Student: The target is the putative pterin-4-alpha-carbinolamine dehydratase from Burkholderia cenocepacia.

Target sequence: MIHKLTSEERKTRLEGLPHWTAVPGRDAIQRRLRFADFNEAFGFMTRVAIKAQEMNHHPEWFNVYNRVDVTLSTHDADGLTERDIELARFIDGAATHAQPGA

Starting minibinder: SEPAYSLEIFEELYERLKKLAEKRPKEDFKILLKKFKIYVEALKNGDTEEEIEKKGFKDGFKLPQ

This is the structural model for those sequences.
């Protein structure tokens, strides 16, 4: 059973996610990312897609060229869960570092 | 300068993504795999970033949840 974060849990978890903002009117968070070019954006998206499949938890996202907009929420919980927090942390790491071994 | 993700890295990511899609196909993976194939092929052809954009990466797309 997926646990929807309480208001206190949400506040605590979001303190560790300064790049993410609350979506008005939803229990959801979003981050708008811009990369140097499509190569970097697409590499990022591919890494996130792999992680999302491993977690069986997928973002709502949009891409145009070097822009990636990501929104996270857990549909079955009608709000944020720990799965959203885990994926947000992965996304932050992936946005900072390209794949090693280039 | 050098791209953040080389052709070799994309080929590795493609194989990982393909294996995961085979186990549990989802619509967002189908869309991403189609774009991946086009992009990797363009890199192999030596296409510039500008040429790649014209192959349908200029328009926004939304991955289904």
């Amino acid at each position: 059973m997926i646990h929807k974060l309480t208001s206190e849990e949400r506040k605590t978890r979001l303190e560790g996610l300064p790049h993410w903002t609350a979506v008005p009117g939803r229990d959801a968070i979003q981050r708008r990312l811009r990369f140097a070019d499509f190569n970097e954006a697409f590499g990022f998206m591919t890494r996130v897609a792999i992680k999302a499949q491993e977690m069986n938890h997928h973002p709502e996202w949009f891409n145009v060229y070097n822009r990636v907009d990501v929104t996270l929420s857990t549909h079955d919980a009608d709000g944020l869960t720990e799965r959203d927090i885990e994926l947000a942390r992965f996304i932050d790491g992936a946005a900072t570092h390209a794949q090693p071994g280039a | 300068s050098e791209p953040a993700y080389s052709l070799e890295i994309f080929e590795e990511l493609y194989e990982r993504l393909k294996k995961l899609a085979e186990k549990r196909p989802k619509e967002d993976f189908k869309i991403l795999l189609k774009k991946f194939k086009i992009y990797v092929e363009a890199l192999k052809n030596g296409d510039t970033e500008e040429e790649i954009e014209k192959k349908g990466f200029k328009d926004g797309f939304k991955l289904p949840q």

Tutor: All the structures and outcomes here are predicted rather than measured, so real binding may differ.

Student: What does the binder replacement K26T do in the first round?

Tutor: It is predicted to be neutral. The binder's loop residue K26 only grazes target H58, and threonine finds no steady partner, so there seems little to lose. The starting design remains the parent sequence.

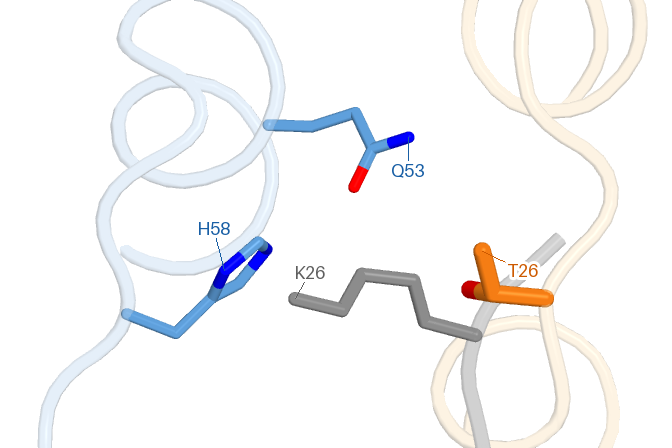
K26T is shown near target Q53 and H58, with the old side chain gray, the new one orange and target residues blue. Throughout, dashed lines are the polar contacts of just the one model drawn; the description keeps to bonds found in a majority of the models.

Student: And R24E, in the same loop?

Tutor: Predicted affinity probably decreases, and the replacement is dropped. Arginine rests against target N56 and hydrogen-bonds through its backbone to target Q53. Glutamate also bonds to Q53, but the pose shifts, and binder A4 loses its backbone bond to target N39. A negative charge may be unwelcome near target E54.

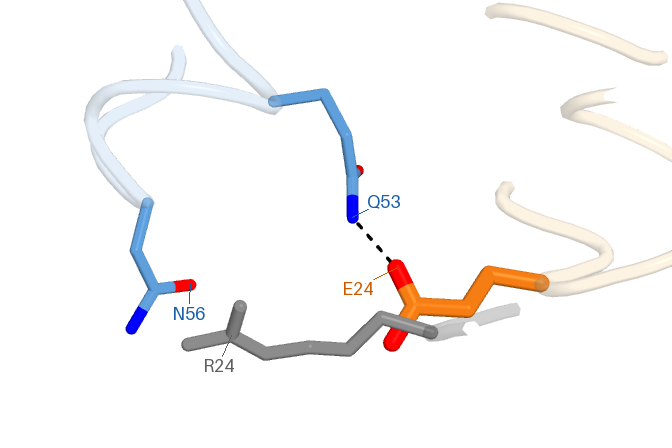
R24E is shown with target Q53 and N56.

Student: What about G60N?

Tutor: Predicted binding is about the same, so the parent sequence stays. This loop glycine skims target F62, N63 and V64. Asparagine settles against V64, but binder L13 and L17 lose contact with target I50 and A49 respectively, perhaps offsetting the gain.

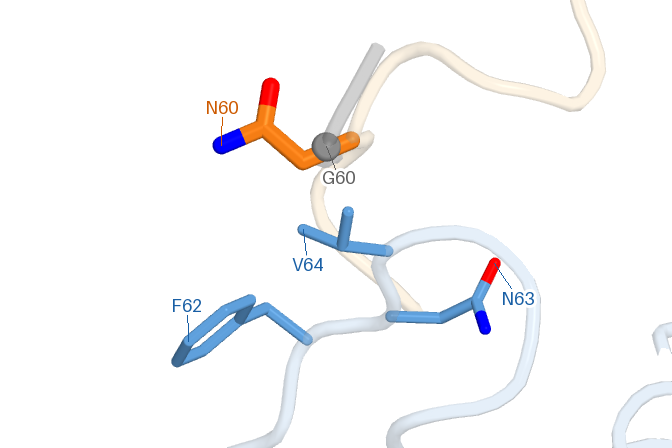
G60N is shown beside target F62, N63 and V64.

Student: How does I9N fare, in the first helix?

Tutor: It comes out level in the prediction and is not kept. Isoleucine touches target G101, whereas asparagine meets target Q99 and hydrogen-bonds to the backbone of target P100. The target's tail appears to accept either nonpolar or polar chemistry here.

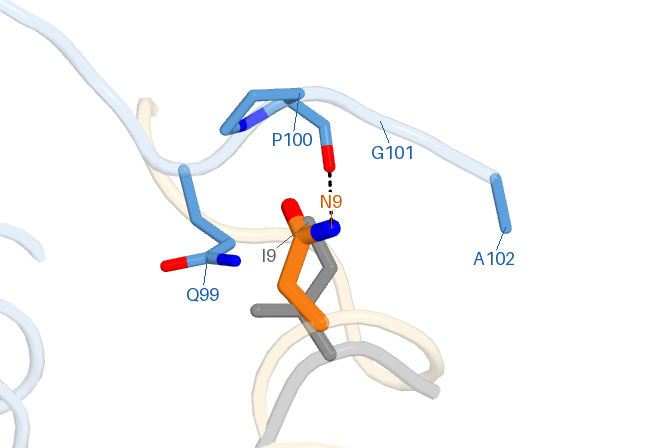
I9N is shown with target Q99, P100, G101 and A102.

Student: What happens with Y5Q+F29E?

Tutor: The pair is predicted to impair binding severely and is discarded. In the binder's opening loop, Y5 lies across target residues including N39, E40, G43 and R47, hydrogen-bonding to N39 and R47. Binder F29, in the second helix, leans on target A49 and Q53. With both replaced, the binder cannot be placed reliably. Losing the tyrosine's broad surface could matter, as could adding a charge beside target A49, but the effects cannot be separated.

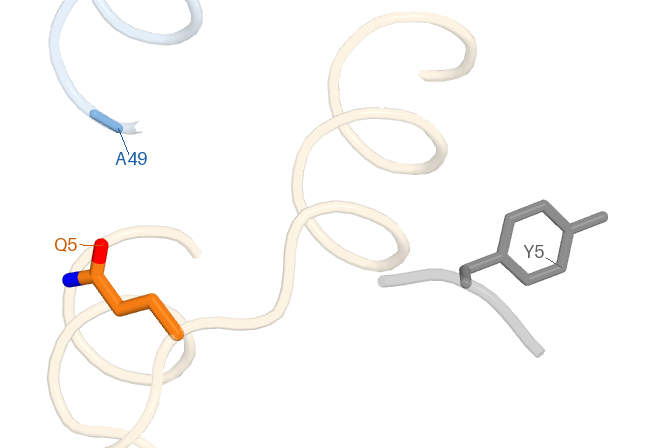
Y5Q is shown with target A49, the old binder overlaid on the new pose.

Student: And F29S+Q65Y?

Tutor: Predicted affinity increases greatly, and this becomes the parent sequence. Serine trades the phenylalanine's packing for a hydrogen bond to target Q53, while neighboring binder D28 gains one to target H58. At the binder's tip, tyrosine keeps the glutamine's contact with target H75 and adds target E60. A smaller residue at 29 may let the second helix seat better, though this round alone cannot assign credit.

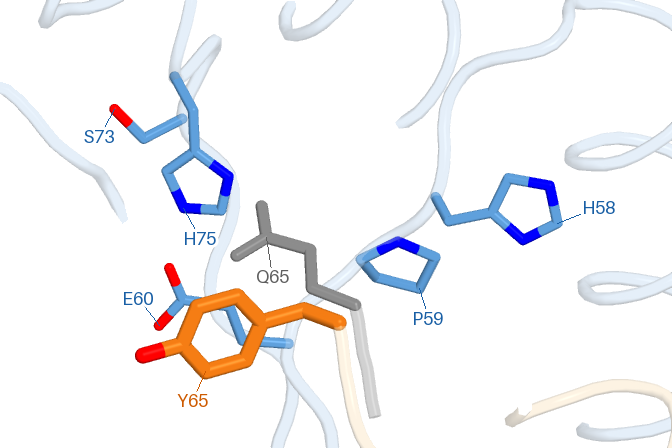
Q65Y is shown among target H58, P59, E60, S73 and H75.

Student: What does A4L+Y65Q do to that parent sequence?

Tutor: The combination is predicted to be neutral and is not carried forward. Leucine preserves the alanine's backbone bond to target N39 and its contact with target E40, and also reaches target H97. The restored glutamine exchanges the tyrosine's packing for hydrogen bonds to target H75 and the backbone of target H58, apparently an even trade.

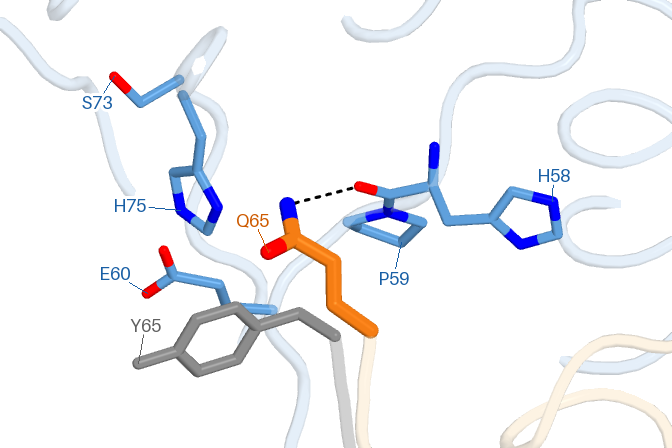
Y65Q is shown with target H58, P59, E60, S73 and H75.

Student: How about R24H?

Tutor: Predicted affinity hardly moves, so arginine stays. In this parent sequence it hydrogen-bonds to target Q53 and N56, while histidine retains only the bond from its own backbone to Q53. The arginine's side-chain bonds therefore look dispensable.

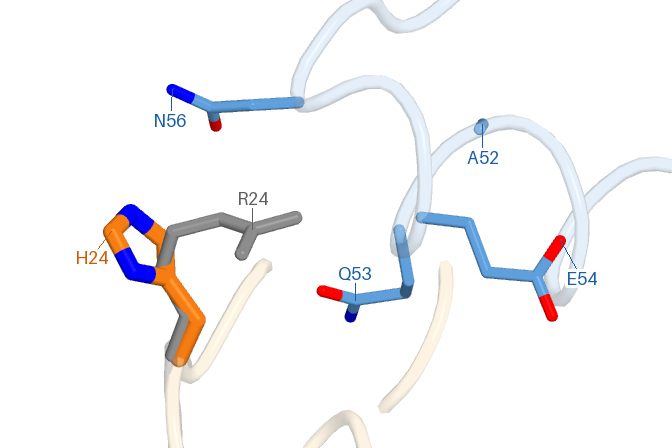
R24H is shown beside target A52, Q53, E54 and N56.

Student: And Y65Q alone?

Tutor: It ties in the prediction, leaving the parent sequence unchanged. Like tyrosine, glutamine lies against target E60 and H75, and it adds hydrogen bonds to H75 and the backbone of target H58. This variant differs from the start only by F29S, so that replacement accounts for the earlier large gain.

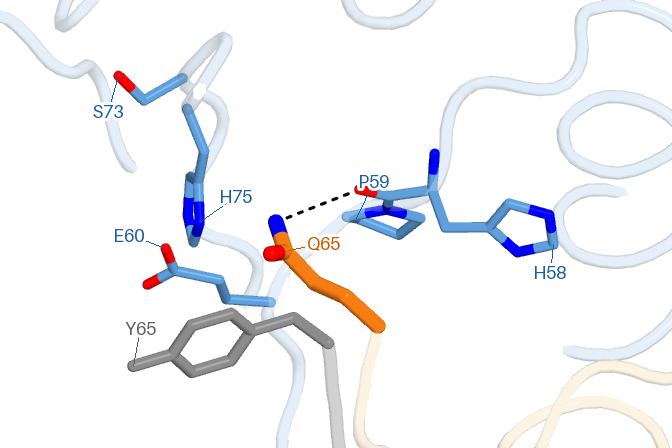
Y65Q is shown near target H58, P59, E60, S73 and H75.

Student: What comes of L13M+F36L+Y65Q?

Tutor: The set is predicted to improve binding, and all three enter the parent sequence. In the first helix, methionine covers target T46, R47 and I50, as leucine did. In the second, L36 keeps the phenylalanine's contact with target F42 and adds T46. Binder Q65 hydrogen-bonds to the target backbone at H58 and S73. Since Y65Q alone is neutral, I suspect that one or both of the other side chains fit the target helix more snugly, but neither is tested separately.

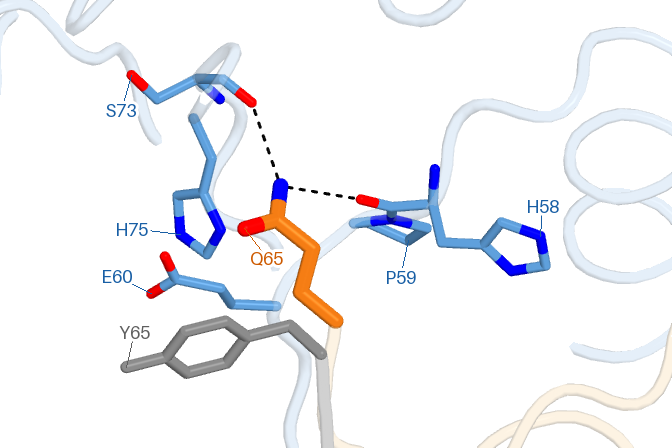
Y65Q is shown alongside target H58, P59, E60, S73 and H75.

Student: What about M13Q+S29H?

Tutor: It comes out far behind in the prediction and is set aside. Glutamine still touches target T46 and I50 but loses R47, placing a polar amide on a largely nonpolar patch. Histidine keeps the serine's hydrogen bond to target Q53 while pressing its ring against Q53 and target H58. Binder L20 also loses target I50. Polarity at 13, bulk at 29, or both could be responsible.

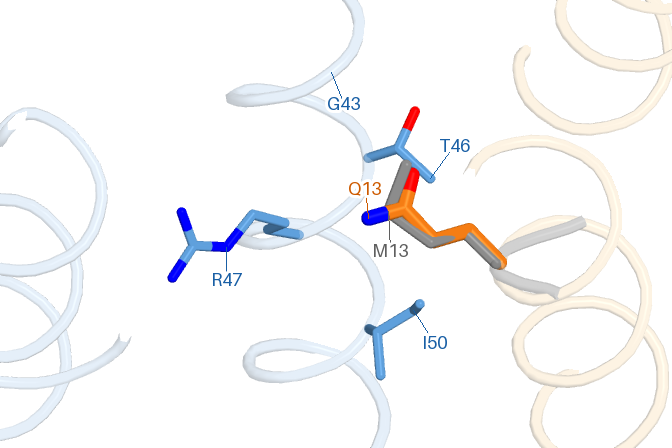
M13Q is shown with target G43, T46, R47 and I50.

Student: How does D28Q do, in the second helix?

Tutor: It is predicted to be slightly beneficial and joins the parent sequence. Aspartate touches and hydrogen-bonds to target H58. Glutamine stays against H58 but bonds instead to target W61 and the backbone of target P59. Its longer reach may help, as may its amide, which can donate a hydrogen bond to a backbone carbonyl where a carboxylate cannot.

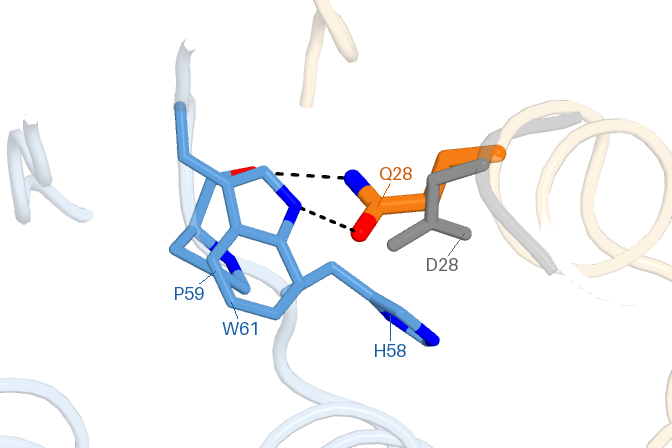
D28Q is shown beside target H58, P59 and W61.

Student: And R24S+F61W?

Tutor: That pair is predicted to be strongly deleterious, so neither is kept. Beforehand, binder R24 touches target N56, and binder F61, on a short strand, nestles against target M45 and N63 while pairing with the N63 backbone. Afterward there is no dependable pose from which to read contacts. The larger tryptophan might disrupt the strand pairing, but a cost from serine cannot be excluded.

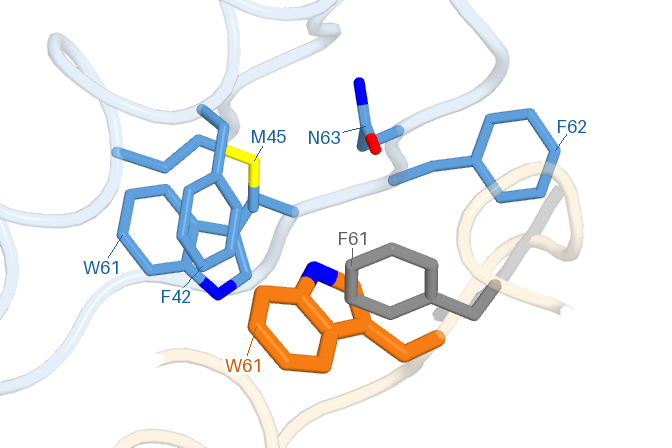
Binder F61W is shown with target F42, M45, W61, F62 and N63.

Student: What does A21V+S29G+K62R do?

Tutor: Predicted binding is essentially unchanged, and the parent sequence stands. Valine, in the first helix, makes fuller contact with target Q53 than alanine does, while glycine gives up the serine's hydrogen bond to it. On the binder's strand, arginine lies against target F62 just as lysine does. Smallness at 29 may matter more than the hydrogen bond, although the other replacements could be compensating.

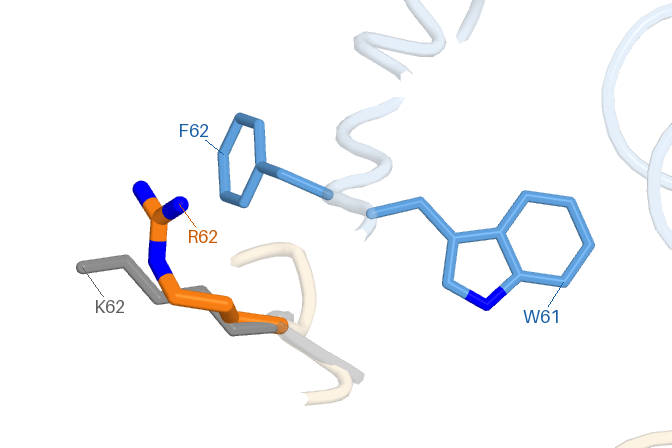
Binder K62R is shown with target W61 and F62.

Student: Which design ranks highest overall?

Tutor: The one carrying L13M+D28Q+F29S+F36L, which comes out far ahead of the start and has a confidently predicted interface.

Final sequence: SEPAYSLEIFEEMYERLKKLAEKRPKEQSKILLKKLKIYVEALKNGDTEEEIEKKGFKDGFKLPQ

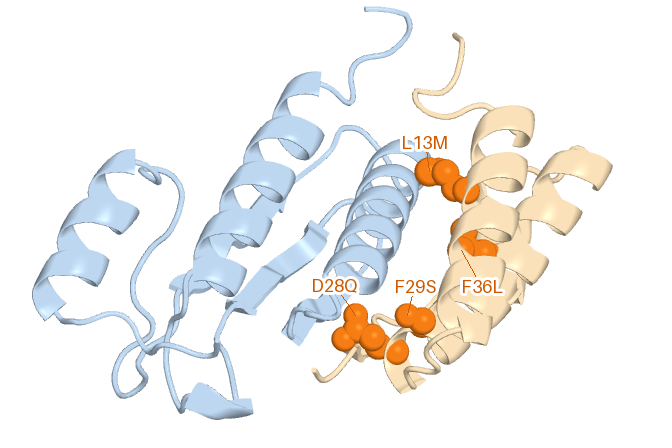
The whole final complex is shown with the target pale blue, the binder pale orange and side chains that differ from the start as orange spheres.

Student: So what does this target want from a binder?

Tutor: The predictions favor nonpolar cover along the target helix bearing F38, F42, T46 and I50, supplied by binder F10, M13, L17, L20, L36, Y39 and F57. Binder Y5 adds an aromatic surface and hydrogen bonds at target N39 and R47, and binder R16 forms a salt bridge with target E54. Binder F61 and L63 pair backbone to backbone with target N63 and W61. Many of these roles rest on modelled contacts alone.

The clearest preference is for a small residue such as serine at binder position 29, facing target Q53. Glutamine at 28 helps slightly, and methionine at 13 with leucine at 36 is favored as a combination. Binder positions 4, 9, 21, 26, 60, 62 and 65 tolerate the alternatives tried.

The predictions argue against phenylalanine at binder position 29 and probably against an acid at 24. Glutamine at 5 or 13, glutamate or histidine at 29, serine at 24 and tryptophan at 61 also call for caution, though each is seen only as half of an unfavorable pair.